# Editing a nanobody against a RelE/ParE family toxin

The target was a RelE/ParE family toxin from a type II toxin-antitoxin system of the Rhizobium/Agrobacterium group. Its binding site spanned part of a helix, neighbouring strands and several loops, mixing charged side chains with hydrophobic ones and exposed backbone.

Target sequence: MPAKLFWTPKARVDVKSIYIKMREEQPRSSDRYFANIRRKVELLIEHPRLGERHPEVFRTARMLVEAPYVILYEIRPDTDDGPIDTVEIVRVVDGRRDLSALYKT

The starting binder was a nanobody of 116 residues: QVQLQESGGGLVQAGGSLRLSCVASGRISGNSPMVWFRQAPGKERKFVAAINSDGTYYAESVKGRFTISRDNAKNTVHLQMNSLKPEDTAVYYCHSLDYRSVAEYWGKGTQVTVSS

The two are predicted to dock like this:
Amino acid sequence: MPAKLFWTPKARVDVKSIYIKMREEQPRSSDRYFANIRRKVELLIEHPRLGERHPEVFRTARMLVEAPYVILYEIRPDTDDGPIDTVEIVRVVDGRRDLSALYKT
Amino acid sequence: QVQLQESGGGLVQAGGSLRLSCVASGRISGNSPMVWFRQAPGKERKFVAAINSDGTYYAESVKGRFTISRDNAKNTVHLQMNSLKPEDTAVYYCHSLDYRSVAEYWGKGTQVTVSS
Repeated sequence: MPAKLFWTPKARVDVKSIYIKMREEQPRSSDRYFANIRRKVELLIEHPRLGERHPEVFRTARMLVEAPYVILYEIRPDTDDGPIDTVEIVRVVDGRRDLSALYKT
Repeated sequence: QVQLQESGGGLVQAGGSLRLSCVASGRISGNSPMVWFRQAPGKERKFVAAINSDGTYYAESVKGRFTISRDNAKNTVHLQMNSLKPEDTAVYYCHSLDYRSVAEYWGKGTQVTVSS
């Protein structure tokens, strides 16, 4: 059974902001970037542990790259093996940012 | 800059086997996931298999037939493909993600053709 997918409100805002920026700066590329992010998210539904753990960002963080962005997400249960019930997309952000700083304040 | 180079493709009869290799030139983080995709003519690129520090992952259509493995000392990933079917015919692409540089790399692809 594939995992259930959820998006945090902040992740939805992140993706909308990326879309608006891309339409202004690179309108021909915006649909491709959006499709690539969606494809990576679909992979996570099928393979929730594909993204590696990044506890330096926050304790339960997992990350998958879609350059120049990273998809930060969590799985539930937060285990190294066994079935996964949910995948929750926490943020989609420019990966050149200091990602740990997002969660200090 | 990193370049990925696939090899091992070719023509094989159904039921046969092939072993694909993907060699990275340049520095890739040892934690970076390595992924195989395939693309049949006129279709979208589809996930086949992946390996990361936690384990291996397979598309349902290849599970039990394909095995991904990694040799970090040689910067090489392999895809052992057994019990090949005509539906496996595609160009196979190696793909690497680098968390530290926030970069992704694609190989040029290697053709696999499975005759019935």

Residues are numbered sequentially along each chain, without an antibody numbering scheme. Each variant was made from the best design so far, called the parent, and compared with it. Every structure, and every gain, loss or tie, was a computed estimate rather than a measurement.

## CDR2 and CDR3 along the target's backbone

The binder edit N52->H was predicted to weaken binding greatly. In the parent, this CDR2 asparagine hydrogen-bonded to the backbone of target R49 and L50 and rested against target E52. With histidine, the model found no reliable binding arrangement. Backbone groups have little freedom to adjust, so a ring probably could not reproduce the geometry of the small amide.

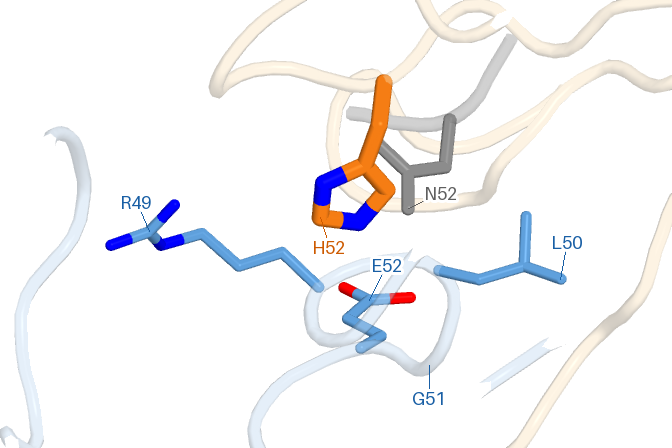
Binder edit N52->H beside target R49, L50 and E52, with the old side chain in gray, the new one in orange and target residues in blue. In every panel, a dashed line is a polar contact in that particular model; only those that persist from model to model count as bonds in the text.

In CDR3, Y99->L gave a poorer predicted binder. The tyrosine had hydrogen-bonded to the backbone of target E52 and M63 while lying against both, along with target H54 and V65. The variant's placement was uncertain. Leucine is hydrophobic but has neither a flat ring nor a polar group, and either loss may have mattered.

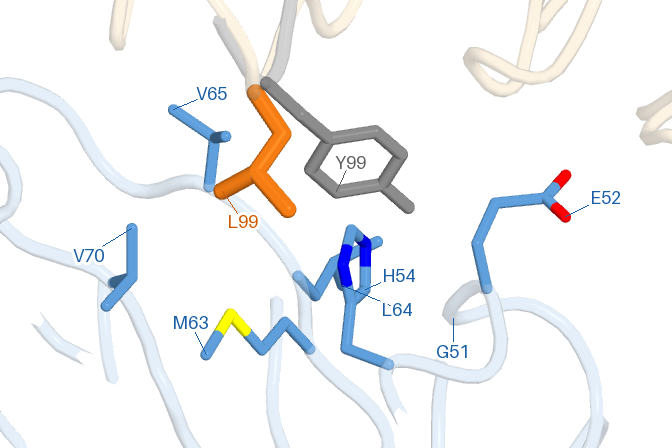
Binder edit Y99->L near target E52, H54, M63 and V65.

A variant combining N52->S and E104->Q scored far below the parent. Binder E104, in CDR3, had formed a salt bridge with target K40 and a hydrogen bond to the backbone of target A67, despite the like charge of nearby target E66. Glutamine removed the charge, while serine shortened the reach of position 52. No dependable complex emerged, and the two effects could not be separated.

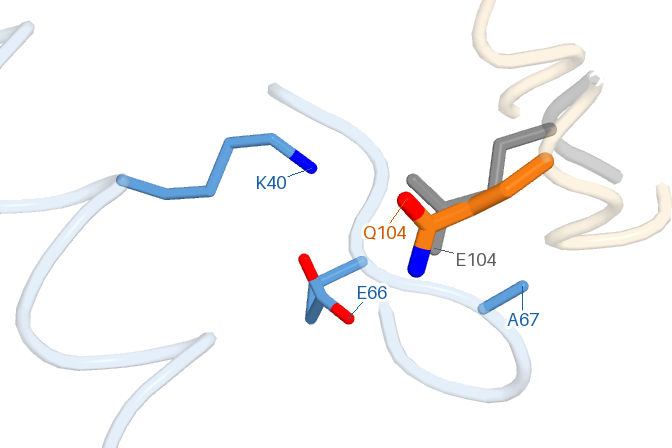
Binder edit E104->Q, overlaid on the parent's pose, with target K40, E66 and A67.

With N52->D and D54->L, the nanobody ranked lower. Binder D54 had made a salt bridge with target R62, which leucine cannot form. Aspartate at 52 kept the shape of asparagine but lacked its hydrogen-bond donor, and would have put a negative charge beside target E52. Either could explain the loss, though the variant's position was too uncertain to check.

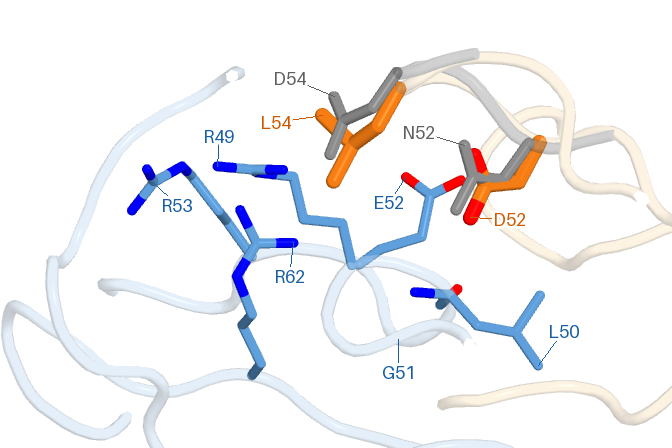
Binder edits N52->D and D54->L, overlaid on the parent's pose, with target R49, L50, E52 and R62.

Y58->Q together with E104->H left the design much less likely to bind, by the model. Binder Y58 had only grazed target H47, whereas E104 had held the salt bridge to target K40. That made the lost acid the likelier cause, but the variant had no trustworthy pose and neither edit was made alone.

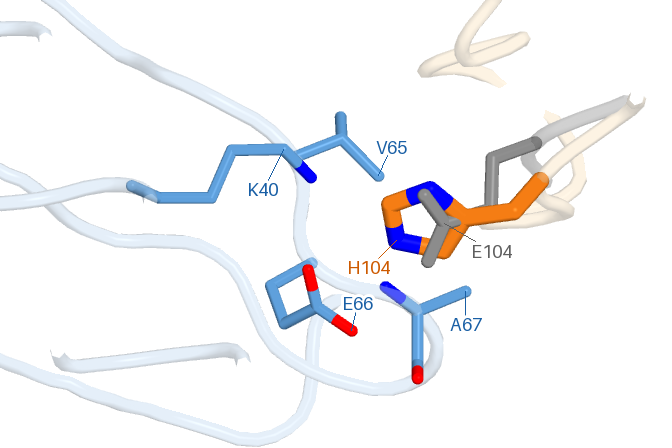
Binder edit E104->H, overlaid on the parent's pose, with target K40, V65, E66 and A67.

The single edit V102->H ranked far lower than the parent. This CDR3 valine had nestled against target P68 and G95, and the model could not place the histidine variant with confidence. A larger, more polar side chain plausibly suited that close nonpolar contact poorly.

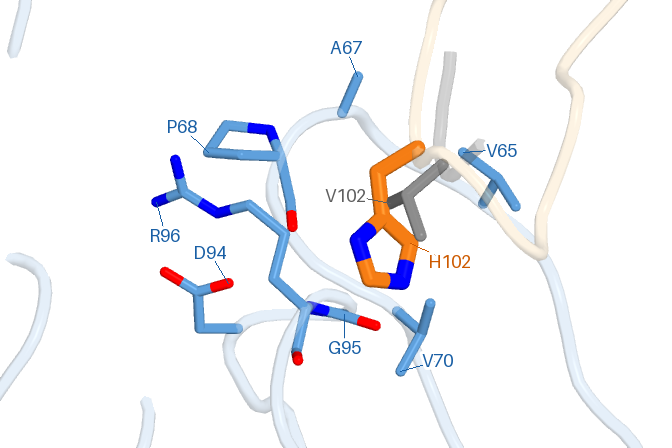
Binder edit V102->H, overlaid on the parent's pose, with target V65, P68, V70 and G95.

Pairing Y99->V with V102->L produced a much poorer predicted binder. Valine at 99 could not supply the tyrosine's hydrogen bonds to the target backbone, and leucine at 102 would have needed more room beside target P68 and G95. Without a reliable complex, both explanations remained inferences. The starting design was still the parent.

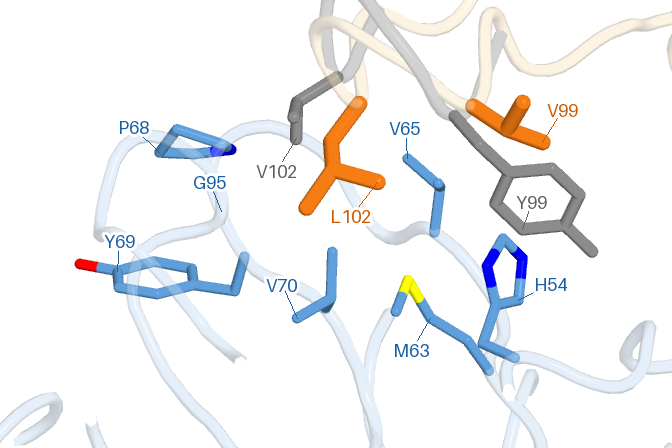
Binder edits Y99->V and V102->L, overlaid on the parent's pose, with target H54, M63, V65, P68 and G95.

## Around target R62 and K40

D54->E was predicted to strengthen binding. Like the aspartate before it, the binder's glutamate formed a salt bridge with target R62, although it also came near the negative charge of target D80. Its extra methylene may have let the acid meet the arginine more comfortably, but the contacts alone did not explain the gain. This variant became the parent.

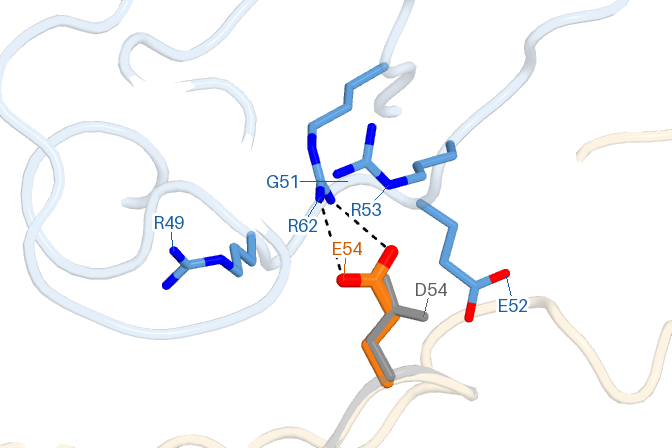
Binder edit D54->E near target R49, R53 and R62.

Made on that parent, N52->Q with E104->R scored far below it. Glutamine lengthened the amide that had bonded to the backbone of target R49 and L50. Arginine reversed the charge facing target K40, presumably turning attraction into repulsion. The model settled on no convincing arrangement, so any attraction between arginine and target E66 apparently did not compensate.

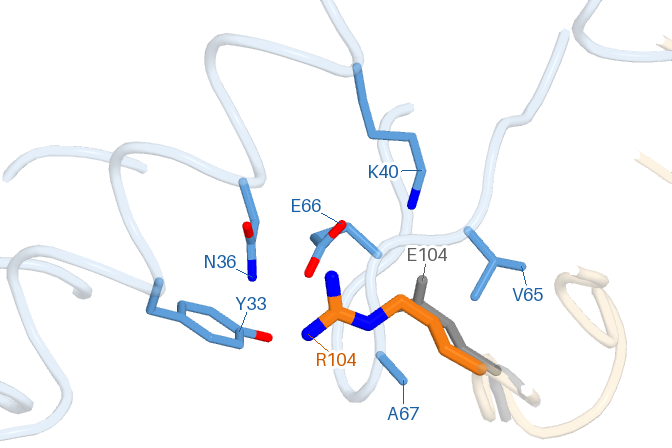
Binder edit E104->R, overlaid on the parent's pose, with target K40, E66 and A67.

L97->E left predicted binding about unchanged. The CDR3 leucine had lain against target L64 and V65. Glutamate gave up the L64 contact, stayed against V65, and added a hydrogen bond to that residue's backbone and a salt bridge with target K40. Binder E104 also gained contact with target V65. The new polar bonds may have only repaid the lost packing and the cost of stripping water from a charge. The parent was retained.

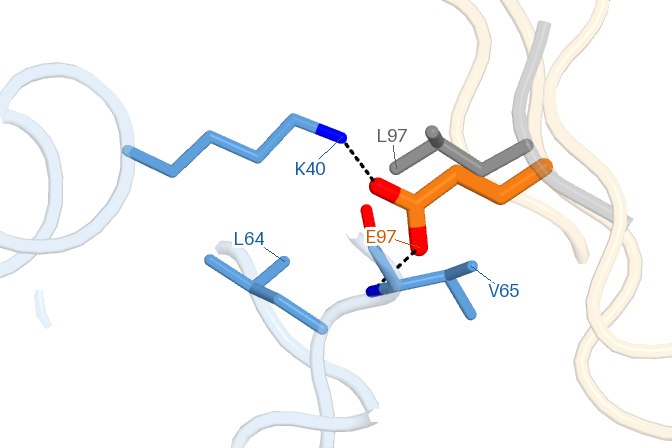
Binder edit L97->E beside target K40, L64 and V65.

By the model, E104->I made the nanobody far less likely to bind. In this parent the glutamate paired with target K40, touched target E66 and A67, and hydrogen-bonded to the A67 backbone. Isoleucine offered no charge or polar group, and the variant could not be reliably positioned. Because the edit stood alone, it tied a large loss directly to position 104.

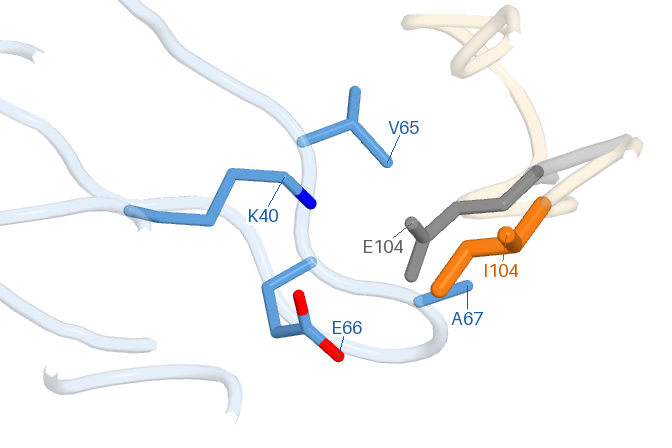
Binder edit E104->I, overlaid on the parent's pose, with target K40, V65, E66 and A67.

The variant carrying Y58->W and V102->A ranked lower. Where the tyrosine had just brushed target H47, binder W58 made a backbone hydrogen bond to it. Alanine at 102 kept contact with target G95 but no longer reached target P68, and binder E104 lost its packing against target E66. The thinner CDR3 packing may have outweighed the new bond, though the tryptophan could also have carried a cost.

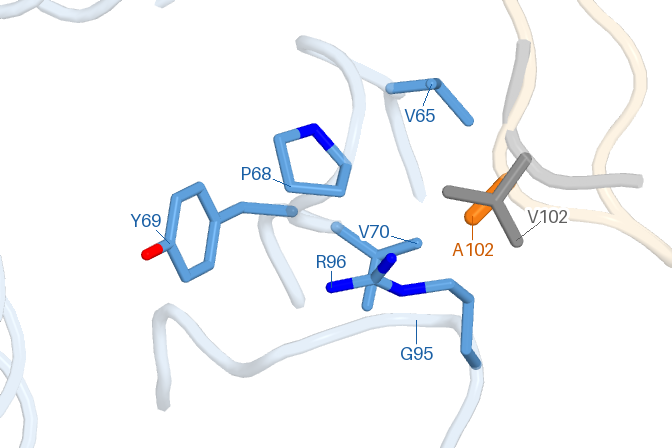
Binder edit V102->A near target V65, P68, V70 and G95.

E104->M was predicted to weaken binding sharply. Methionine is long and flexible like glutamate, but cannot form a salt bridge with target K40, and no credible complex was obtained. With branched and unbranched hydrophobic residues both faring badly, the missing acid seemed a better explanation than shape.

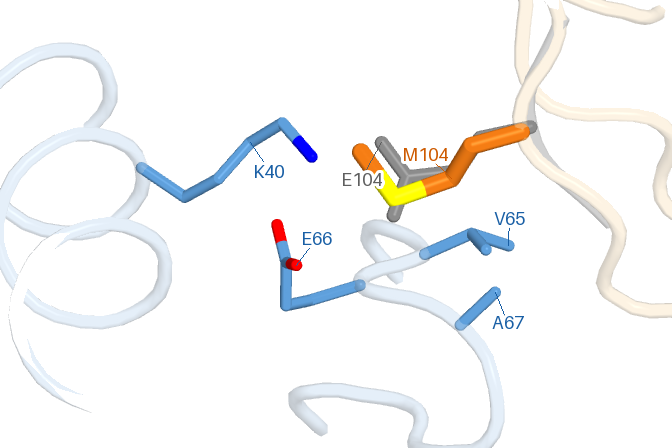
Binder edit E104->M, overlaid on the parent's pose, with target K40, V65, E66 and A67.

## The target's H47 to H54 loop and the adjoining surface

Y57->S combined with Y99->F gave a far poorer predicted binder. Binder Y57, in CDR2, had covered target H47, R49 and L50 and hydrogen-bonded to the R49 backbone. Y99, in the current parent, touched only target H54. Losing the whole ring at 57 therefore looked more costly than losing the hydroxyl at 99, but the variant's pose was unresolved and the edits were not separated.

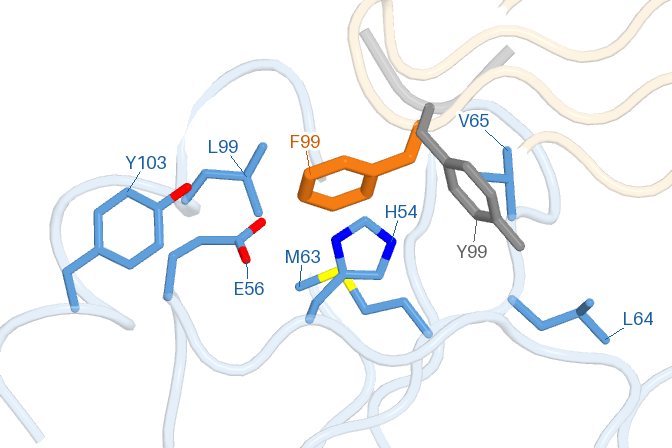
Binder edit Y99->F near target H54, M63 and V65.

P33->W with Y57->S also scored far below the parent. Binder P33, in CDR1, had been in only faint contact with target L50 and L64. Tryptophan added considerable bulk there, while serine again removed the ring that lay across the target loop. The model gave no firm placement. The shared edit cast suspicion on Y57->S, without clearing the tryptophan.

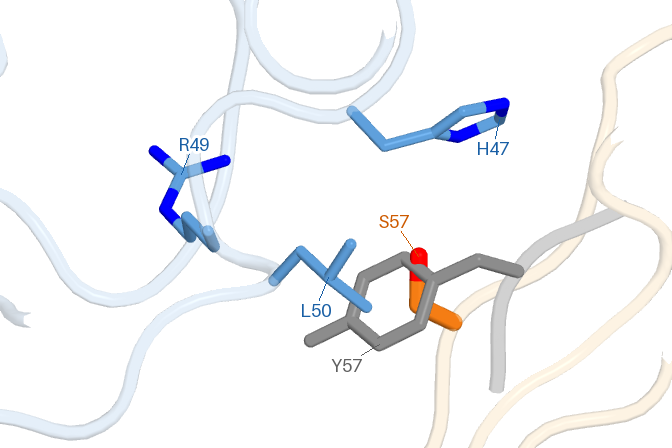
Binder edit Y57->S beside target H47, R49 and L50.

L97->E together with Y99->H ranked higher than the parent. Binder E97 again traded contact with target L64 for a salt bridge with target K40 and a hydrogen bond to the backbone of target V65, and binder E104 again gained contact with V65. Where Y99 had touched only target H54, histidine hydrogen-bonded to that residue and packed against it and target M63 and V65.

Since L97->E alone had been neutral on the same parent, the histidine appeared to make the difference, perhaps as a compact ring that could both pack and hydrogen-bond. Whether it needed E97 was untested. Both edits were carried forward.

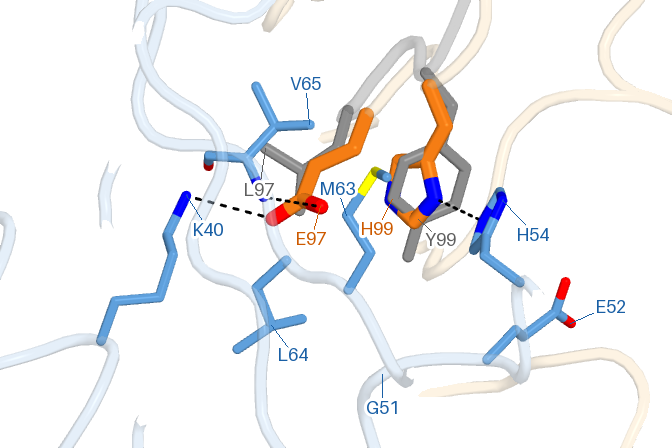
Binder edits L97->E and Y99->H with target K40, H54, M63 and V65.

With P33->L and E104->D, the design was more likely to bind, by the model. The proline had by now been resting on target L50 and L64, whereas leucine touched only L50. Aspartate kept the salt bridge with target K40 and remained near the like charge of target E66, but gave up packing against target V65, E66 and A67 and the hydrogen bond to the A67 backbone. Binder V102 also lost contact with target P68.

These lost contacts did not explain the gain, and neither edit could take sole credit. The result did suggest that charge mattered more at 104 than glutamate's other interactions. This variant became the parent.

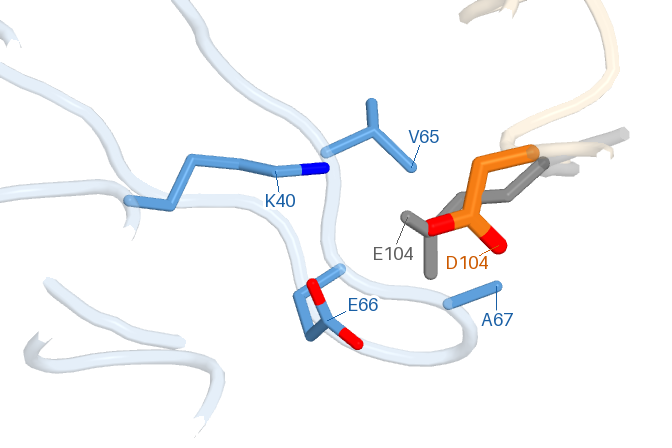
Binder edit E104->D beside target K40, V65, E66 and A67.

L33->Y paired with Y57->D ranked far lower. Binder Y33 reached target L64 as well as L50. Aspartate at 57 touched and hydrogen-bonded to target H47, but lost the tyrosine's packing against target R49 and L50 and its bond to the R49 backbone. Uncovering this loop was a plausible cause, consistent with the serine variants, although a large aromatic at 33 may have contributed. Neither edit was kept.

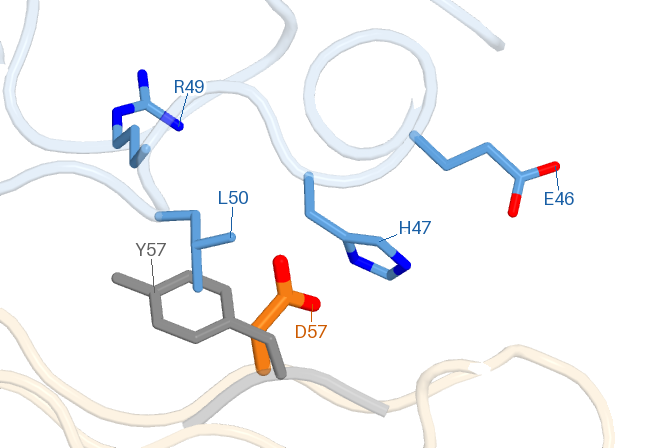
Binder edit Y57->D near target E46, H47, R49 and L50.

## The whole interface

The best design overall carried P33->L, D54->E, L97->E, Y99->H and E104->D. It was a far better predicted binder than the starting nanobody, and its interface was modelled with confidence.

Final sequence: QVQLQESGGGLVQAGGSLRLSCVASGRISGNSLMVWFRQAPGKERKFVAAINSEGTYYAESVKGRFTISRDNAKNTVHLQMNSLKPEDTAVYYCHSEDHRSVADYWGKGTQVTVSS

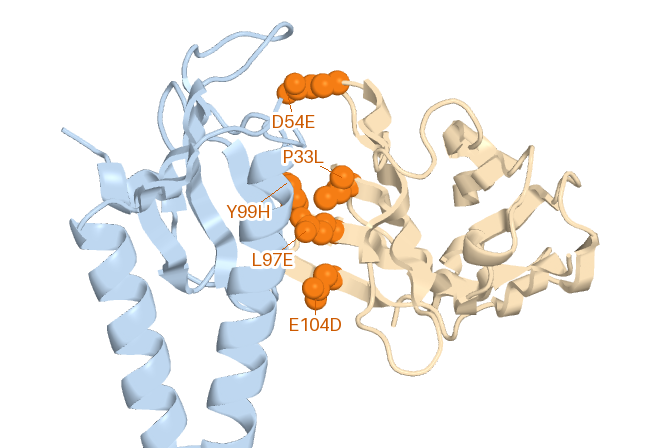
The final complex, with the target in pale blue, the binder in pale orange and side chains that differ from the start as orange spheres.

The predictions favored acids facing the target's positive charges: glutamate at binder position 54 for target R62, and aspartate or glutamate at 104 for target K40. Binder E97 and H95 also engaged that lysine in the final model, although E97 alone had brought no gain.

Along the target loop, they favored keeping asparagine at binder 52 for backbone hydrogen bonds and tyrosine at 57 for both packing and bonding, though 57 was never edited alone. In CDR3, they favored a polar ring at 99, best as histidine alongside E97, and a compact valine at 102, which ended against target V65, V70 and G95. Binder L33 rested on target L50. Binder S53 bonded to target E52, and framework F37 and F47 covered target L43, but these three positions went untested.

The changes to avoid, by these predictions, were removing the acid at 104, replacing N52, putting an aliphatic residue at 99 or histidine at 102. Paired edits also argued, less firmly, against shrinking Y57, resizing V102 or placing a large aromatic at 33.